Changing a nanobody against lipid A 3-O-deacylase

The target is an archaeal lipid A 3-O-deacylase, or possibly one domain of it.

Target sequence: MRKGNIYGKIPKKLPKELFNTIISGNKIKIERIVSKKHKSPKGYWYDQNENEFVMILKGNAELTFIVNKKFKKLKMRKGNYVNIPSHLKHRVDKTSKETVWLAIFY

Starting nanobody, numbered sequentially rather than by an antibody scheme: QVQLQESGGGLVQAGGSLRLSCAASGSTFPIYEMGWYRQAPGKQRELVAVIAGGRLMYADSVKGRFTISRDNAKNTVYLQMDSLRPEDTAVYYCNAILENNLNIKYWGQGTQVTVSS

Predicted complex (target, then binder):
Amino acid sequence: MRKGNIYGKIPKKLPKELFNTIISGNKIKIERIVSKKHKSPKGYWYDQNENEFVMILKGNAELTFIVNKKFKKLKMRKGNYVNIPSHLKHRVDKTSKETVWLAIFY
Amino acid sequence: QVQLQESGGGLVQAGGSLRLSCAASGSTFPIYEMGWYRQAPGKQRELVAVIAGGRLMYADSVKGRFTISRDNAKNTVYLQMDSLRPEDTAVYYCNAILENNLNIKYWGQGTQVTVSS
């Protein structure tokens, strides 16, 4: 049985967001995400097959969603979470110097 | 290190469909990310779609028309291209990033997609 710390083993430099799989099962997947000022490239959107519950554990971020052909912004800080239904288009517009997220795909 | 082989390109009429495949072989580390880029004549290579775990990201120009997917058992990524337009004409390249070094991108040799009106 393995154990860990969600804030552990964070490289000082990252070329892109770091996604670490914590749990990968048939019905659920749990990831840690580390962002260091990373953001989605302009003109690119996430559109995922699974639902994603995501919560900020450290730092902050700003997400933009396309809802009914309109942009909706969501500012998130430590303790904030959002459930992103499958195929809801979204992008990350801002992250802090070190943003740590917990993501659950179901 | 990893070797990537694209297939499935060709000539198709506007409004048609193609499915691209990219098989990864010889990978010395787990694959972190796979994706599709394209390069039209006289243009820079651009990202079309990328898949990393449960994360699927698409260029705005192809959203709703293209779908990326991956078969982990076969280490193969797919790009389903529907409602093709002449502006989708390009050489399509598969790429991979391995978990051991996120700075290194591995590339396939490319497959031509031509969409005629």

All structures and binding outcomes here are computer predictions, not laboratory measurements.

Q: With the starting nanobody as the template, what do R55Y in CDR2 and L102V and N103H in CDR3 do?

A: The mutant is predicted to bind far more weakly and has no reliable pose. In the template, R55 lies against target F19, I33, Y46 and F105 and forms salt bridges with target E31 and E52, which tyrosine cannot do. Binder L102 and N103 both touch target P15. Losing the charge is a plausible cause, but the three changes cannot be separated.

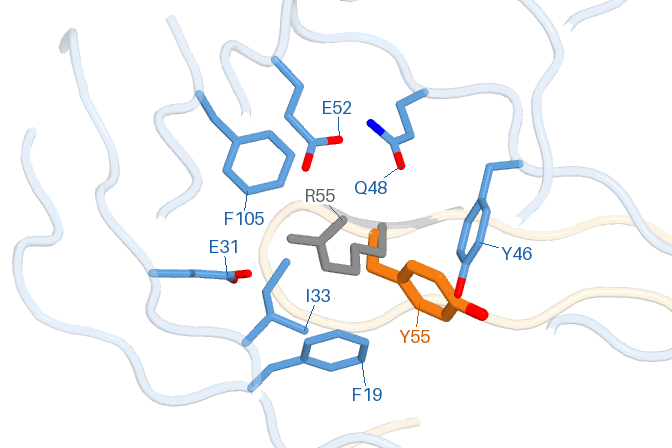
R55Y laid onto the template's pose near target E31, Y46 and E52, with the old side chain gray, the new one orange and target residues blue. Throughout, dashed lines are the polar contacts of just the one model drawn; the description keeps to bonds found in a majority of the models.

Q: What about A52Q, G54I and M57L, all in CDR2?

A: This mutant is expected to be a stronger binder and becomes the template. Binder A52 and G54 only graze the target, whereas Q52 rests on target F19 and I54 on target K29, E50 and F105. L57 keeps methionine's contacts with target Y44, W45 and Y46 but not P41, and binder Y32 stops resting on F19. Filling unused space probably helps, though no single change can take the credit.

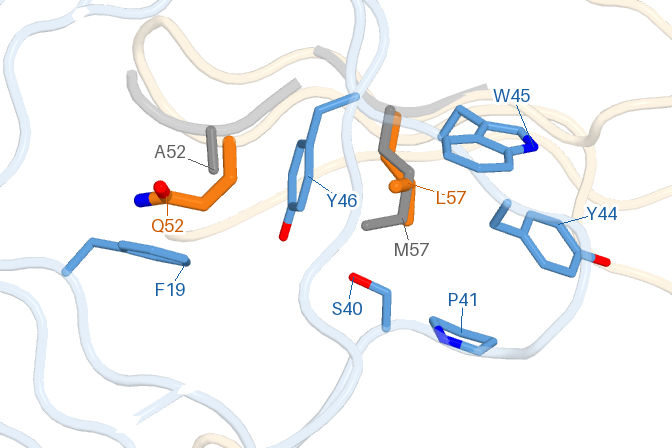
M57L and A52Q with target F19, P41, Y44, W45 and Y46.

Q: How does Y32N in CDR1 fare?

A: It is predicted to bind more tightly and is carried forward. Asparagine keeps tyrosine's hydrogen bonds to the backbone of target E17 and F19 and adds contact with target L18. CDR2 adjusts too: Q52 gains a hydrogen bond to target Y46, and the backbone of I54 bonds to target E31, which R55 releases. The shorter side chain may let both loops sit closer.

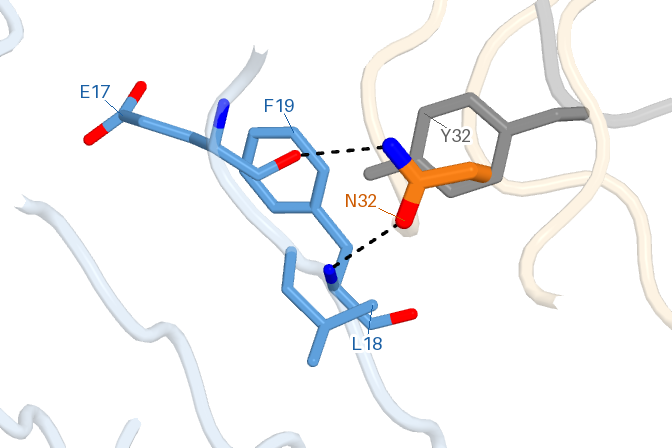
Y32N beside target E17, L18 and F19.

Q: What happens with R55N and the CDR3 change I97W?

A: Binding is predicted to be far weaker, and no dependable pose emerges. In this template, R55 touches target Y46 and F105 and pairs with target E17, while I97 leans on target K16. Asparagine lacks arginine's reach and charge, and tryptophan may crowd K16. Either could be responsible.

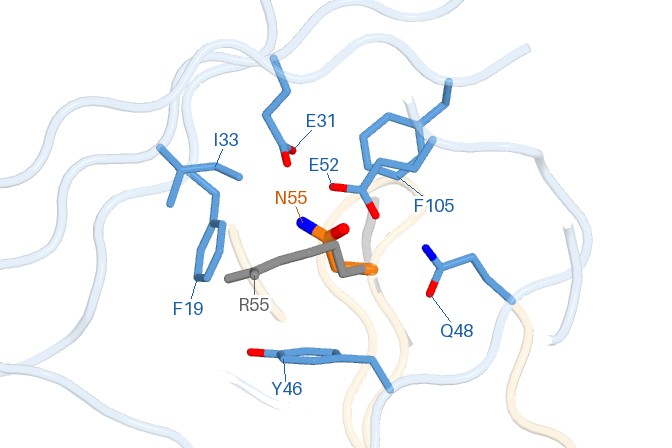
R55N laid onto the template's pose, with target F19, E31, Y46, E52 and F105.

Q: What do I54Y and the CDR3 change I104V do together?

A: The mutant is expected to be a much weaker binder. Y54 still lies against target K29 and F105 but loses both of isoleucine's interactions with target E31, the side-chain contact and the backbone hydrogen bond. Binder position 104 has no consistent target contact as either residue.

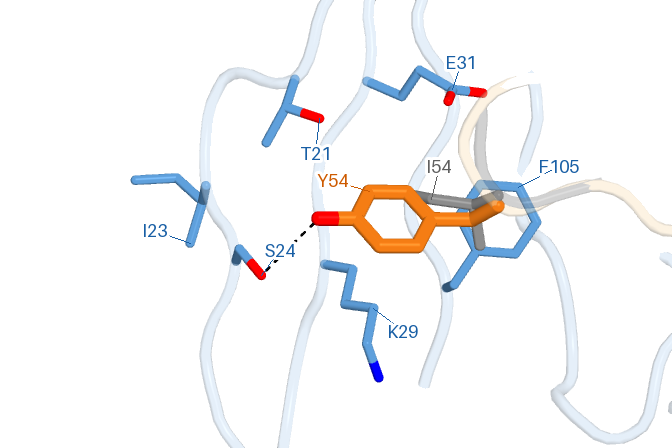
I54Y with target S24, K29, E31 and F105.

Q: And I54Y alone?

A: It is predicted to bind more weakly than the template, by less than the pair. Y54 touches target K29, E50 and F105 but again loses E31, and binder N32 loses its hold on target E17, L18 and F19. Here the ring seems to shift the nanobody at CDR1's expense. The comparison also suggests that I104V carries a cost, which its contacts do not explain.

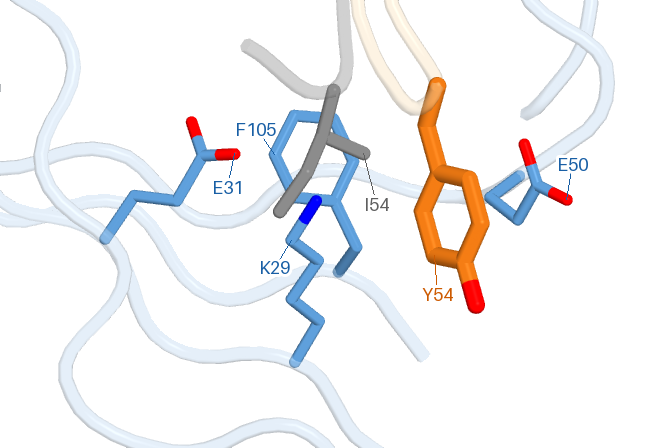
I54Y with target K29, E31, E50 and F105.

Q: What does G53S do in CDR2?

A: This mutant is predicted to bind much more weakly. Glycine only brushes target F19 and E31, while serine forms hydrogen bonds to target K29 and E31. However, binder I54 loses its interactions with E31, and N32 loses target L18. The loop may need glycine's small size or backbone freedom more than it needs new bonds.

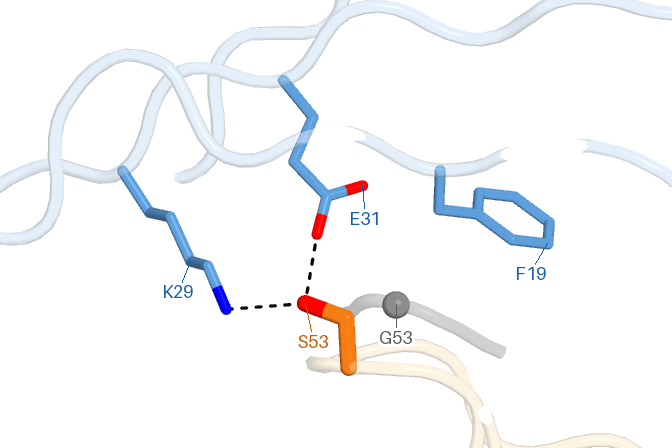
G53S near target F19, K29 and E31.

Q: How about N32Y, G53K and I54L?

A: A weaker binder is expected. Y32 keeps the bonds to the target backbone but trades target L18 for F19, which K53 also touches. L54 retains target K29 and F105 but not E31. The hydrogen bonds from binder Q52 to target Y46 and from binder E99 to target N20 disappear. Undoing Y32N probably contributes, although the other changes may share the blame.

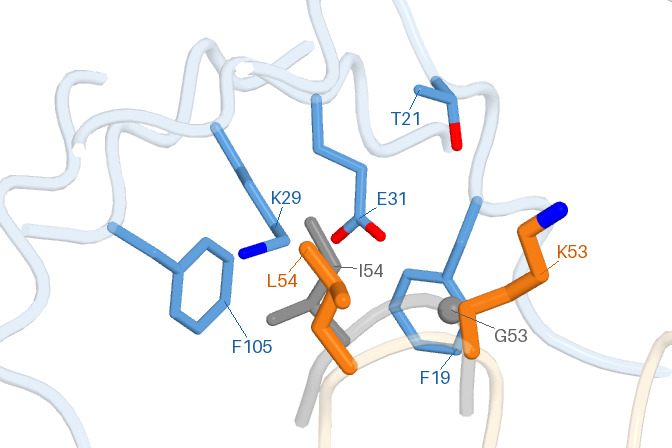
I54L and G53K with target F19, K29, E31 and F105.

Q: What is the effect of Q52V?

A: The mutant is predicted to bind far more weakly. Valine touches target F19 and Y46 but cannot make glutamine's hydrogen bond to Y46, and binder D60 loses one to target W45. Despite its aromatic surroundings, this position appears to suit a longer side chain with a polar tip.

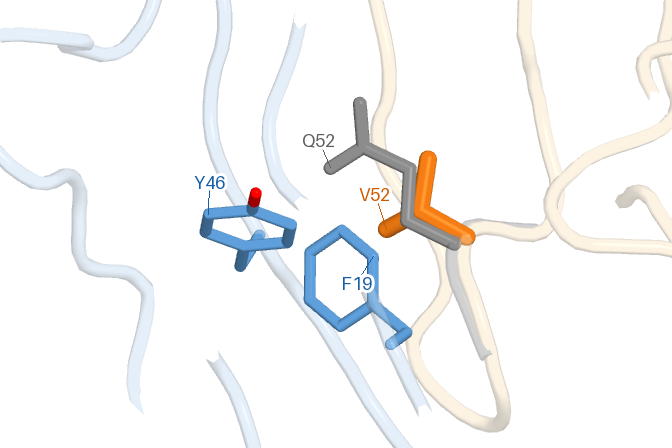
Q52V with target F19 and Y46.

Q: What does Y58I do in CDR2?

A: It is expected to be a much weaker binder. The backbone-to-backbone hydrogen bond with target W45 survives, but isoleucine loses tyrosine's contact with target D47, and the bond from binder D60 to W45 goes too. The broad ring probably steadies this stretch of the interface in a way a short branched side chain cannot.

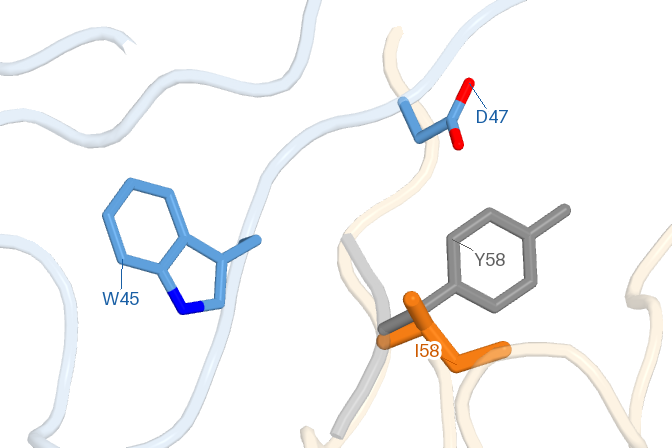
Y58I beside target W45 and D47.

Q: How does E99Y in CDR3 turn out?

A: Much weaker binding is predicted. Glutamate's hydrogen bond to target N20 gives way to a ring that lies on target L18 and F19 and bonds to the F19 backbone. Meanwhile, binder L102 loses L18, and binder D60 loses side-chain contacts at target G43 and W45. The ring may win its place by displacing other parts of the nanobody.

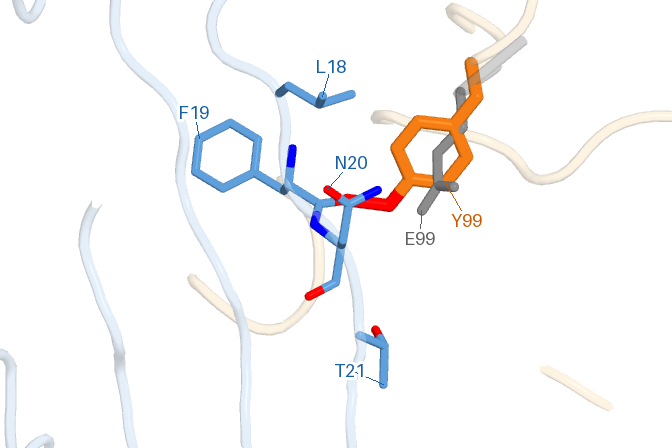
E99Y with target L18, F19, N20 and T21.

Q: What happens when I54Y is paired with L56K in CDR2?

A: The mutant is predicted to bind more tightly and becomes the template. Y54 now keeps all of isoleucine's interactions with target K29, E31 and F105 and adds a hydrogen bond to target S24. K56, like leucine, bonds backbone to backbone with target D47 and touches Q48.

Since I54Y alone is predicted to weaken binding, lysine makes the difference in this pairing, though its unchanged contacts do not show how. Its positive charge may suit the area around D47. L56K is not tested alone.

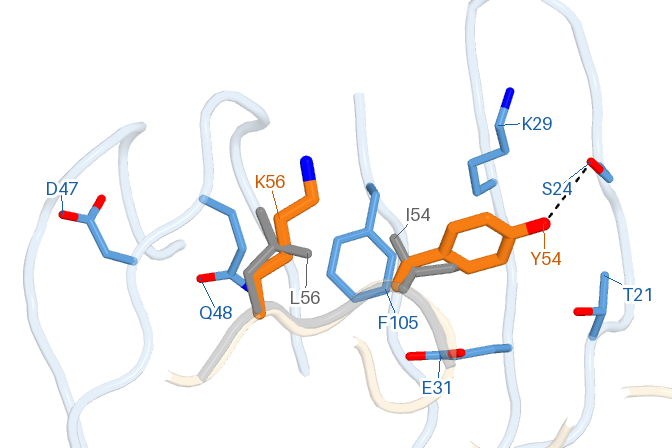
I54Y and L56K with target S24, K29, E31, D47, Q48 and F105.

Q: What do K56M, L57M and I97V do?

A: This mutant is expected to be a weaker binder. Local contacts hold: M56 stays with target D47 and Q48, V97 stays on target K16, and M57 adds target P41. Elsewhere, binder N32 stops resting on target F19, and Y54 on target E31. Removing the lysine that seems to support Y54 is one possible cause among the three.

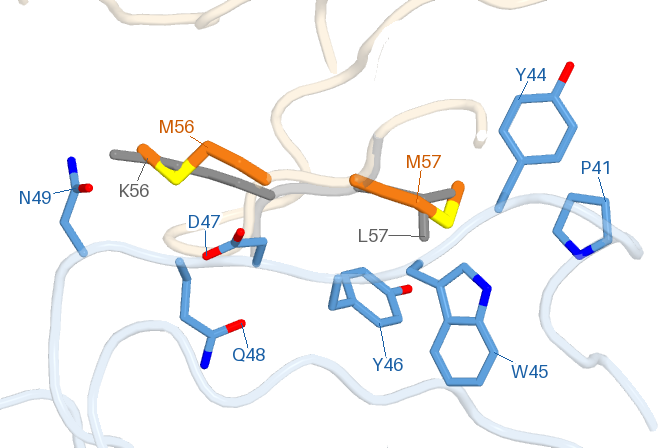
L57M and K56M along target P41, Y44, W45, Y46, D47 and Q48.

Q: What about Q52V, R55I and A59I, all in CDR2?

A: The mutant is predicted to bind far more weakly, with no trustworthy pose. These side chains cannot supply the template's hydrogen bond from Q52 to target Y46 or its salt bridge from R55 to target E52. Isoleucine also adds bulk where binder A59 meets target Y44. Q52V alone has a large predicted cost in the previous template, so the other two changes are hard to judge.

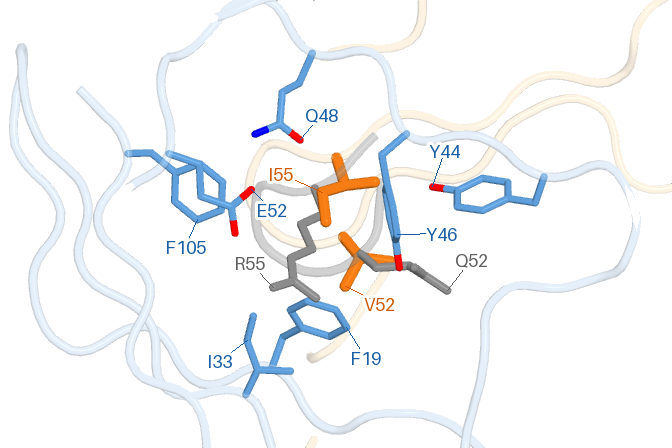
R55I and Q52V with target F19, I33, Y46, E52 and F105.

Q: How does N103V in CDR3 fare?

A: It is predicted to bind more weakly. Valine touches target P15 just as asparagine does, so the local contact offers no explanation. Binder N32, however, loses its hydrogen bonds to the backbone of target E17 and F19, suggesting a shift that reaches CDR1.

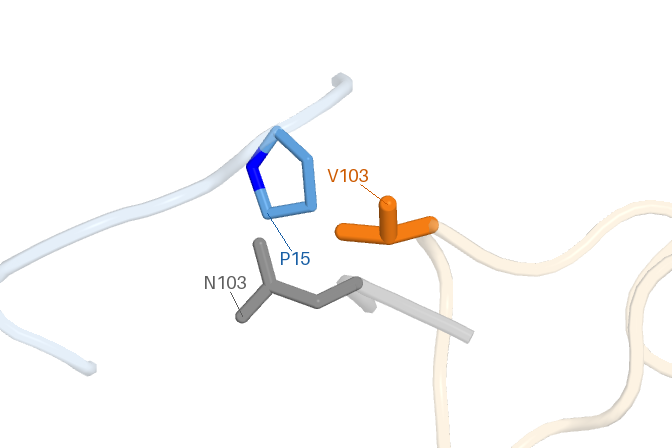
N103V beside target P15.

Q: What do Y54G and K56T do?

A: The result is expected to be a weaker binder. G54 keeps the backbone hydrogen bond to target E31 but loses the bond to target S24 and the ring's contacts with K29, E31 and F105. T56 adds a hydrogen bond to the backbone of target D47 but loses Q48. The lost surface probably outweighs the new bond, though neither change is isolated.

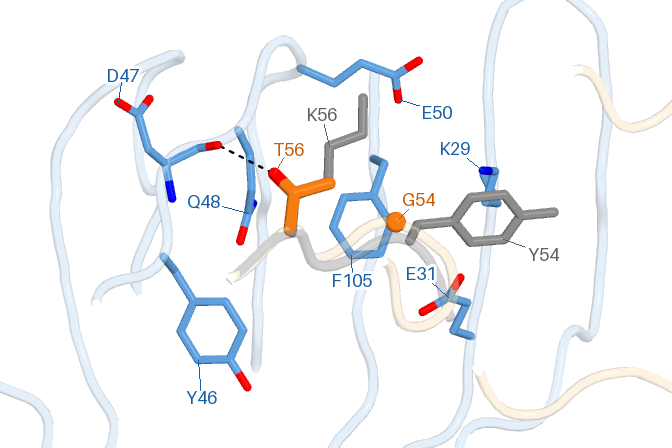
Y54G and K56T with target K29, E31, D47, Q48 and F105.

Q: Which design is best overall?

A: It is the template carrying Y32N, A52Q, G54Y, L56K and M57L relative to the start. It is predicted to bind far more tightly than the starting nanobody, with a confidently modelled interface.

Final sequence: QVQLQESGGGLVQAGGSLRLSCAASGSTFPINEMGWYRQAPGKQRELVAVIQGYRKLYADSVKGRFTISRDNAKNTVYLQMDSLRPEDTAVYYCNAILENNLNIKYWGQGTQVTVSS

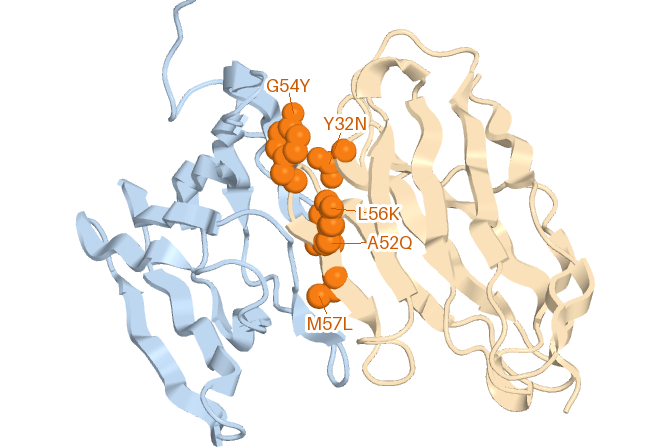
The final complex, with the target pale blue, the binder pale orange and the side chains that differ from the start as orange spheres.

Q: What does this target want from a binder?

A: The predictions favor an interface centered on CDR2, with backbone hydrogen bonds from binder positions 56, 58 and 60 to target D47, W45 and G43. They favor glutamine at 52 to reach target Y46, glycine at 53, leucine at 57 against target Y44 to Y46, and tyrosine at 58 over target D47. Tyrosine at 54 suits the patch around target S24, K29, E31 and F105 when paired with lysine at 56. Arginine at 55 appears to suit its mixed acidic and hydrophobic site: every mutant lacking it loses a reliable pose, although each carries other changes.

Outside CDR2, the predictions favor asparagine at binder position 32 to bond with the target backbone at E17 and F19, glutamate at 99 to reach target N20, and asparagine at 103 beside target P15.

They argue against short branched hydrophobic residues at binder positions 52, 58 and 103, serine at 53 and tyrosine at 99. They also caution against chasing individual contacts. The salt bridge from binder R55 to target E31 returns in many mutants predicted to bind more weakly, and a new contact seems to help most when the rest of the interface stays in place.